# Side-chain swaps in an antibody Fv against ThiS

The target was ThiS, a small sulfur carrier protein of thiamine biosynthesis, from Actinomycetes.

Target sequence: MNVTVNGKDVELDGNATVATLLDTLGFPDKGVAVALDWAVLPRSEWDRELPDGAKVEVVTAVQGG

Starting antibody Fv: VH: QVQLVQSGAEVKKPGASVKVSCKAFGYTFTDNLMHWVRQAPGQGLEWVGWINPKSGHTRYAQKFQGRVTMTRDTSISTAYMELSRLRSDDTAVYYCARPANVDEWYLDSWGQGTMVTVSS VL: DIQMTQSPSSVSASVGDRVTIACQASQYIGNDLNWYQQRPGKAPQLLIYAASNLHSGVPSRFSGSGSGTDFTLTINSLQPEDFATYYCQQDKRDPFTFGGGTKLEIK

In silico complex, binder last:
Amino acid sequence: MNVTVNGKDVELDGNATVATLLDTLGFPDKGVAVALDWAVLPRSEWDRELPDGAKVEVVTAVQGG
Amino acid sequence: QVQLVQSGAEVKKPGASVKVSCKAFGYTFTDNLMHWVRQAPGQGLEWVGWINPKSGHTRYAQKFQGRVTMTRDTSISTAYMELSRLRSDDTAVYYCARPANVDEWYLDSWGQGTMVTVSS
Amino acid sequence: DIQMTQSPSSVSASVGDRVTIACQASQYIGNDLNWYQQRPGKAPQLLIYAASNLHSGVPSRFSGSGSGTDFTLTINSLQPEDFATYYCQQDKRDPFTFGGGTKLEIK
């Protein structure tokens, strides 16, 4: 499937979820907020399958360097 | 400060394999992807792929799919790239490189490069 | 795959000159364009990310502009250490392709 993550085009395995997206791309699973198609997605919904073409925004704590 | 130190130059015959290492210093190795980029002598840069050191997930450019394997050993903060069935046009300097953060894809730290020469 | 075309392939210039280098993507990449400098015998070094943002420690004589498909690296008042090869790279979508490079030589 194909999604957009923070404006970047990403190809994922079929049936990907927010949880698997974060793990695949190396985002931490703590200290992040996720929006799906312009709506905040609560952590309780991170196990749902992403729709093909989903627009995902991931906001993490800012790191130096 | 971030530093990536790669293994030494290799000379190989066609059909052999090569495994290049990249040891990371100055950051938590499992917090960022590790990319590999190569450069044939006198040529431009070519992206090979990346590995996520935490999970072991990989992504390869299609032209290398089936010949490249990227691995890591988190206990020594080291990434590896293995290229098999070598051909003379695989002669290149192989770089490891790290993006700035998890949410950035530009490569802000590079290893010194490993020259791999494939000659008959 | 997204092809990146750089021009010119080489340029001769003098210390103090202003130089521009062009990079064109084969399809829309927004601002997902990076510039690298590579001195002879050295690894590439990041100069500019996201089309126009200077990487930490890069002198202000370097600037980047453009969006979509057409991008420019500008070096104002060339210094001796600027004679190197310059590469653009898109990071919109893998494979993260590079331009063919522009070699900047002393005149």

The site included a strand bearing target K8, D9, V10 and E11, a helix ending in D23, T24 and L25, and the following loop through G26 and F27. Initially, the light chain lay along the strand, while the heavy chain spanned strand, helix and loop. Binder residues are labelled heavy or light, with numbering sequential along each chain. All structures and binding effects came from computational prediction, and none was measured.

(1) Heavy D31Q + N101S came out ahead of the start in the prediction and became the running best. Heavy D31 had grazed target G26, whereas glutamine found no lasting partner, and neither residue at heavy 101 held a steady contact. Heavy W50 also lost its packing against target L25. These contacts did not explain the gain.

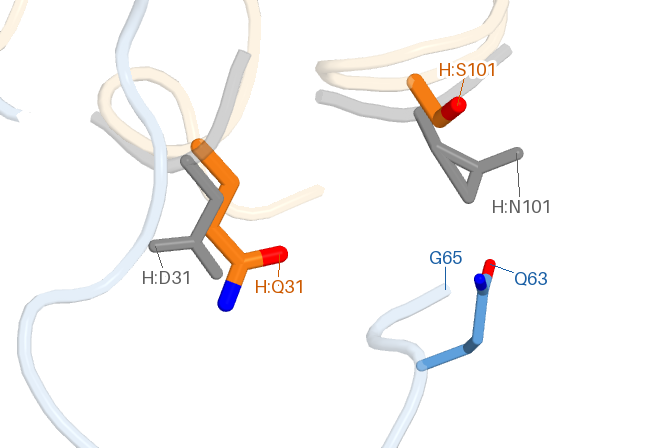
Heavy D31Q + N101S with target Q63 and G65, showing old side chains in gray, new ones in orange and target residues in blue. In every panel, a dashed line is a polar contact in that particular model; some don't hold up in repeat predictions, and the text doesn't count them.

(2) Heavy R59H was strongly disfavored by the calculation and was dropped. The arginine, in CDR-H2, had formed a salt bridge with target E11, which histidine hardly reached. A shorter, mostly neutral side chain was probably unable to replace that interaction.

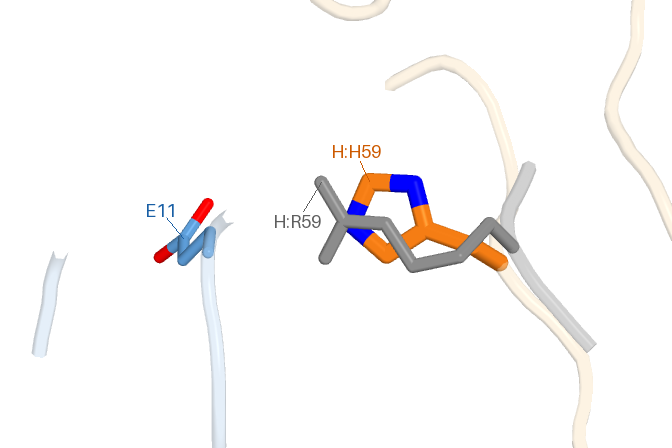
Heavy R59H beside target E11.

(3) Heavy Q31D + V102P + D103F was predicted to stabilize the complex, and all three swaps were carried forward. In CDR-H3, heavy D103 had packed only against target F27, but phenylalanine also reached P28, V32, V58, V59 and T60. Proline shifted the contacts of heavy 102 from target G26 and F27 to F27 and P28, and the restored heavy D31 brushed target G26. Heavy L33 and W50 both gained packing against target L25. Covering a largely nonpolar patch with a ring instead of a charge plausibly helped, although the trial did not isolate that swap.

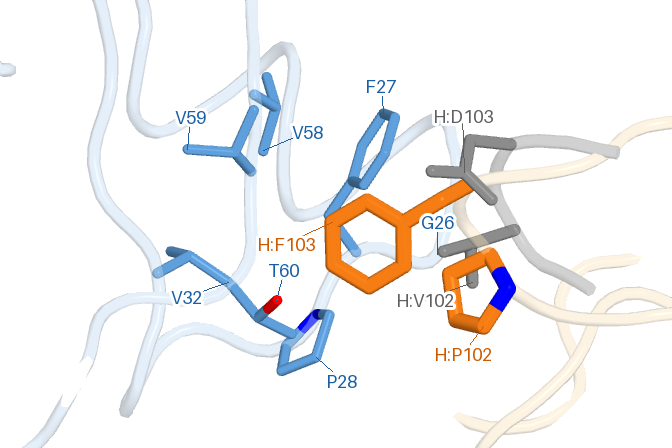
Heavy V102P + D103F with target G26, F27, P28, V32 and V58 to T60.

(4) Heavy F103I + light K92M was expected to reduce affinity sharply, so the running best stood. Isoleucine kept target F27, V58 and V59 but lost P28, V32 and T60. In CDR-L3, methionine preserved the backbone hydrogen bond with target D9, while giving up lysine's packing and salt bridge there and its hydrogen bond to the target G7 backbone. Either set of losses could have mattered.

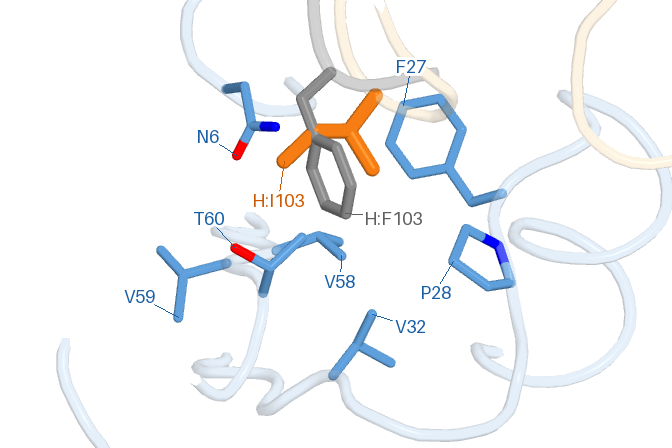
Heavy F103I among target F27, P28, V32 and V58 to T60.

(5) Heavy H57N + F103T came out far behind in the prediction and was discarded. Asparagine still hydrogen-bonded to target D23 but lacked histidine's packing against D23 and T24. Threonine retained only target F27 from the nonpolar patch, and neighboring heavy P102 lost its own contact with that residue. A small polar side chain seemed a poor substitute for the phenyl ring.

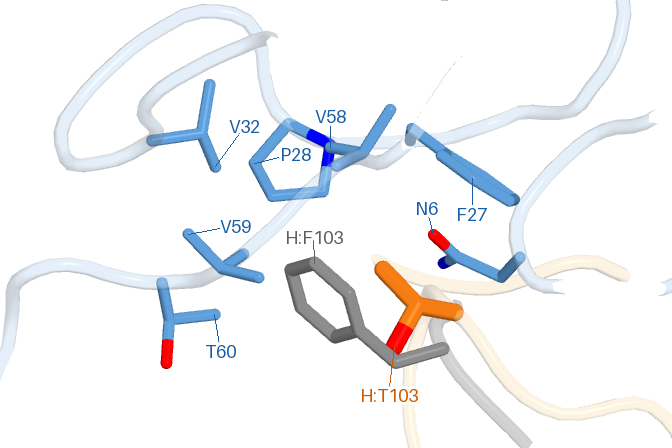
Heavy F103T with target F27, P28, V32 and V58 to T60.

(6) Light D94I was favored by the calculation and joined the running best. The aspartate, in CDR-L3, had no steady contact, and isoleucine only skimmed target D9. Removing a negative charge near that acidic residue may have eased repulsion. The effect could also have been indirect: heavy W50 traded packing against target T24 for a hydrogen bond to its backbone, and heavy N52 gained a bond to target D23 as heavy H57 let go of it.

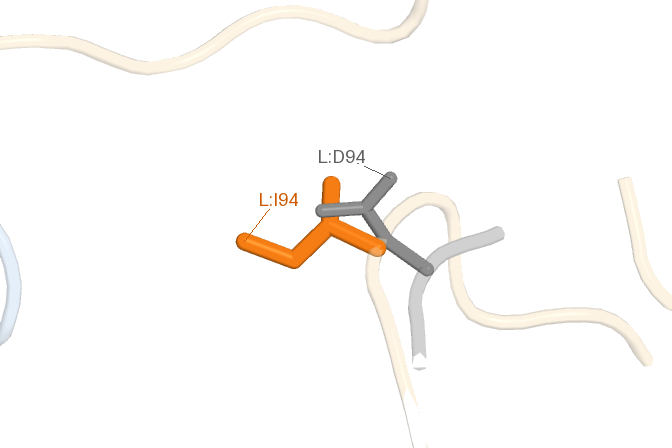
Light D94I, with no target residue near enough to be drawn.

(7) Light D32E + D91E + R93H was expected to give a weaker binder and was not kept. Both glutamates maintained salt bridges with target K8, but light 91 lost its backbone hydrogen bond to that lysine. Histidine replaced the salt bridge from light R93 to target D9 with a hydrogen bond. The longer acids may have fitted less well, or the lost charge pair may have been responsible.

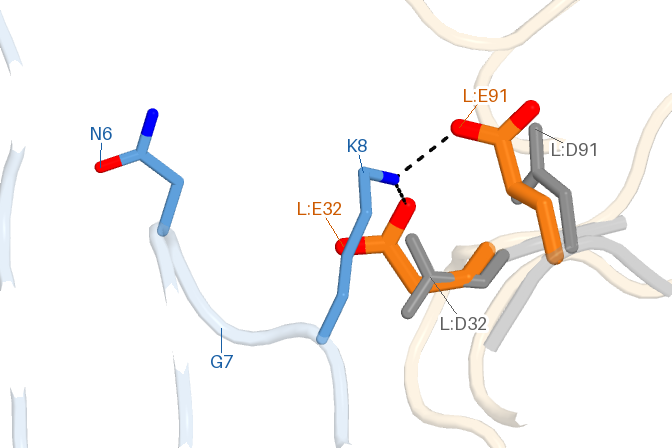
Light D32E + D91E near target N6, G7 and K8.

(8) Heavy R59W + heavy P102E + light R93L was predicted to destabilize the complex and was set aside. In the running best, heavy R59 now hydrogen-bonded to the target E11 backbone and lay against T24. Tryptophan lost that bond but spread over target V10, L12, T24 and L25. Heavy E102 still touched target P28, while light L93 touched target D9 without the former salt bridge. Broader packing apparently failed to offset the lost polar interactions or the added acid near an acidic target.

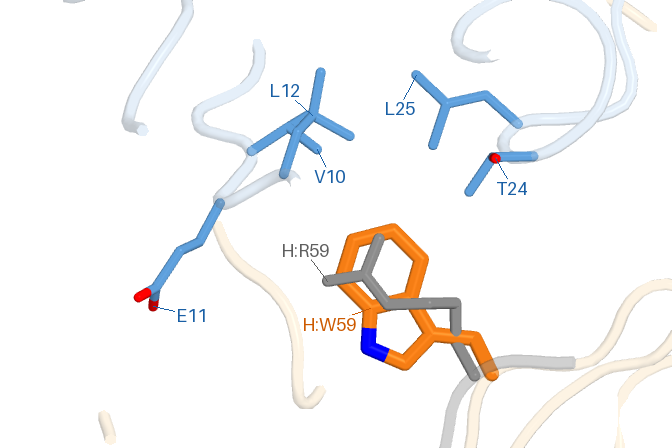
Heavy R59W with target V10, E11, L12, T24 and L25.

(9) Heavy L33I + N52Y fell behind in the prediction, leaving the running best unchanged. In CDR-H1, isoleucine met target L25 and G26 as leucine had. Tyrosine exchanged asparagine's hydrogen bonds with target D23 for packing against D23 and G26 and a bond to the F27 backbone. Heavy W50 lost its bond to target T24. The bulkier residue may have disturbed the polar network at the helix end.

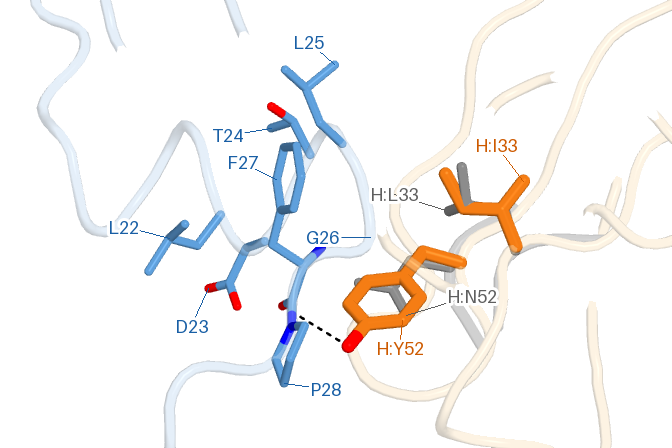
Heavy L33I + N52Y along target L22 to P28.

(10) Heavy H57F + light D32T was disfavored by the calculation and went no further. Phenylalanine added packing against target D23 to the existing T24 contact, but heavy N52 and S55 lost hydrogen bonds to target D23. In CDR-L1, threonine still touched target K8 but could not form a salt bridge. Polar losses in either region could have accounted for the result.

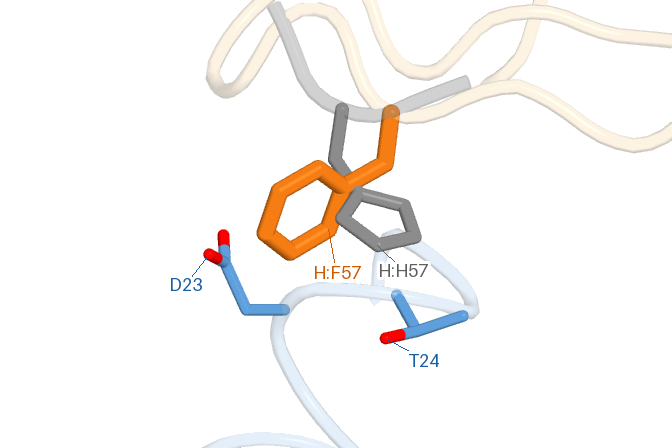
Heavy H57F beside target D23 and T24.

(11) Heavy P102V + F103N was expected to reduce affinity and was rejected. Valine touched target F27 as well as P28. Asparagine hydrogen-bonded to target T60 but surrendered all of phenylalanine's packing, which suggested that a polar bond at the edge of this patch was poor compensation for leaving it uncovered.

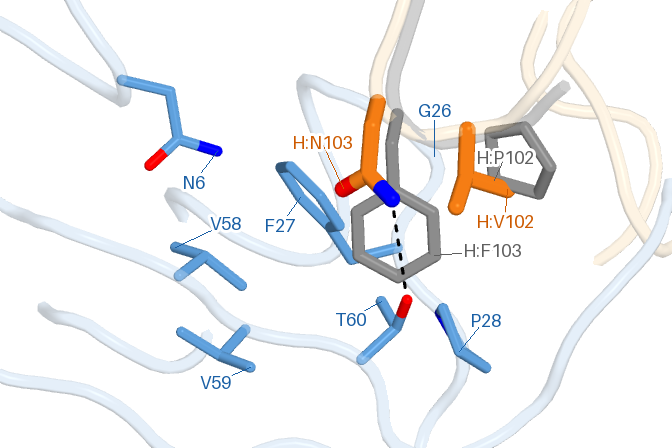
Heavy P102V + F103N with target G26 to P28 and V58 to T60.

(12) Heavy R59Y came out about level in the prediction, so arginine stayed. Tyrosine preserved both the hydrogen bond to the target E11 backbone and the T24 contact, and it picked up target V10 as heavy W105 lost it. In this background, reach and hydrogen bonding appeared to matter more than charge, consistent with the poor showing of the shorter histidine.

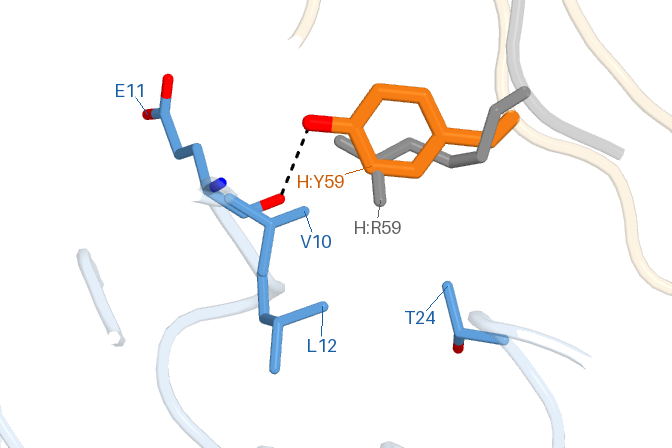
Heavy R59Y with target V10, E11, L12 and T24.

(13) Heavy S101N + F103G was predicted to destabilize the complex and was not adopted. Asparagine made only glancing contact with target Q63, where serine had no steady partner. Glycine, lacking a side chain, merely brushed target L25, G26 and F27. The vacated nonpolar patch was the likelier cause, though added loop flexibility or the swap at heavy 101 could have contributed.

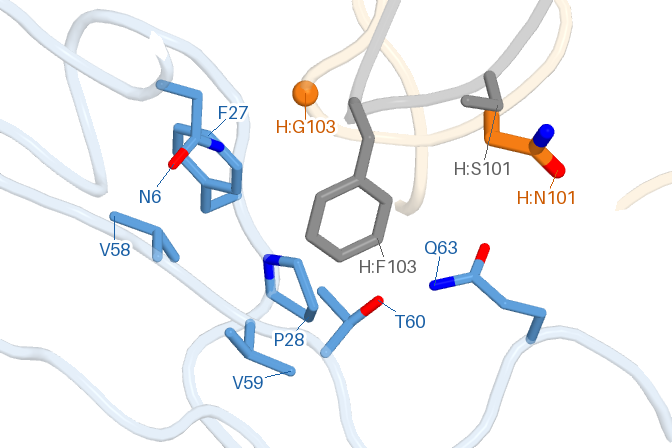
Heavy S101N + F103G with target F27, P28, V58 to T60 and Q63.

(14) Heavy L33V + heavy S55R + light I94H was expected to make a weaker binder, and the running best remained. The shorter valine lost target G26 and scarcely reached L25. Arginine replaced serine's hydrogen bond to target D23 with packing and a salt bridge, but heavy N52 and W50 lost bonds to target D23 and T24, respectively. Light H94 found no steady partner. The new charge pair apparently did not repay the surrounding losses.

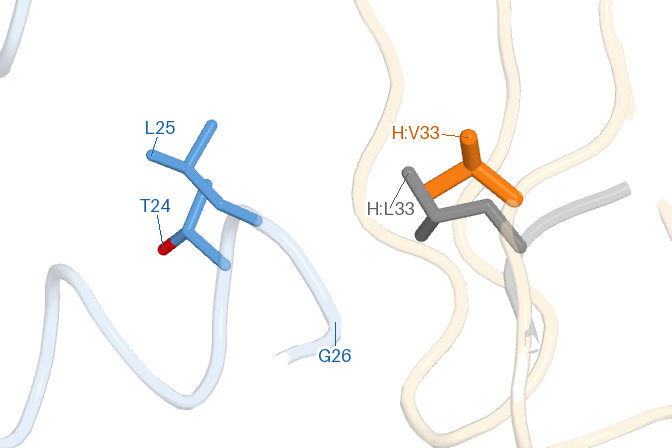
Heavy L33V beside target T24, L25 and G26.

(15) Heavy L33I + heavy P102L + light D32T was strongly disfavored by the calculation and was dropped. Each new side chain kept its predecessor's packing partners, but light T32 lacked the salt bridge to target K8. Also lost were the salt bridge from heavy K54 to target D29 and hydrogen bonds from heavy W50 to target T24 and light D91 to target K8. These scattered polar losses probably added up.

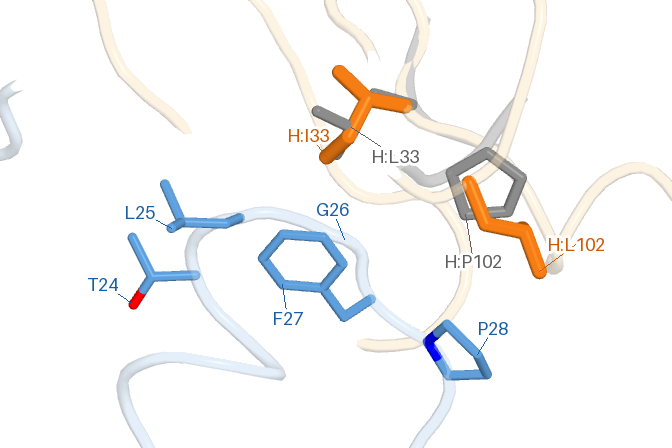
Heavy L33I + P102L along target T24 to P28.

The best design overall came from trial 6. It carried heavy N101S + V102P + D103F and light D94I, came out far ahead of the start in the prediction, and had a confidently modelled interface.

Final sequence: VH: QVQLVQSGAEVKKPGASVKVSCKAFGYTFTDNLMHWVRQAPGQGLEWVGWINPKSGHTRYAQKFQGRVTMTRDTSISTAYMELSRLRSDDTAVYYCARPASPFEWYLDSWGQGTMVTVSS VL: DIQMTQSPSSVSASVGDRVTIACQASQYIGNDLNWYQQRPGKAPQLLIYAASNLHSGVPSRFSGSGSGTDFTLTINSLQPEDFATYYCQQDKRIPFTFGGGTKLEIK

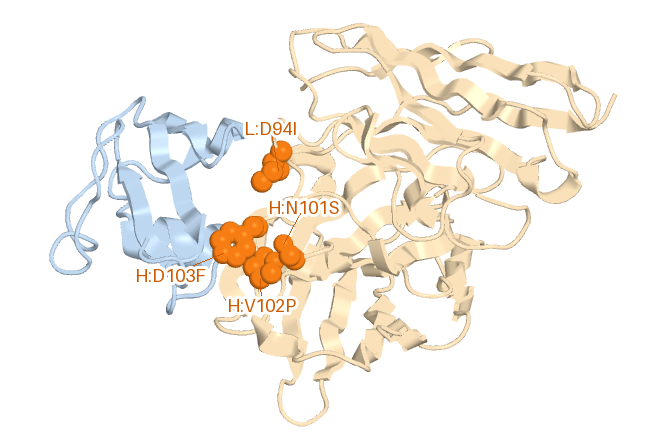
The final complex, with the target in pale blue, the binder in pale orange and side chains that differ from the start as orange spheres.

Against this target, the predictions favored a large nonpolar ring at heavy 103, beside heavy P102, to cover target F27, P28, V32 and V58 to T60. Every variant with a smaller residue there fared worse, although each carried other swaps. At the helix end, they favored leucine at heavy 33 and hydrogen bonds from heavy W50, N52 and S55, with heavy K54 pairing with target D29. Heavy 59 was best served by a long hydrogen-bond donor, arginine or tyrosine, that reached target E11.

Along the strand, the calculation preferred matched charges: light D32 and D91 around target K8, light K92 and R93 beside target D9, and isoleucine over aspartate at light 94. The changes it suggested avoiding were shrinking heavy 103, placing histidine at heavy 59, crowding the polar network around target D23, and giving up the light chain's salt bridges.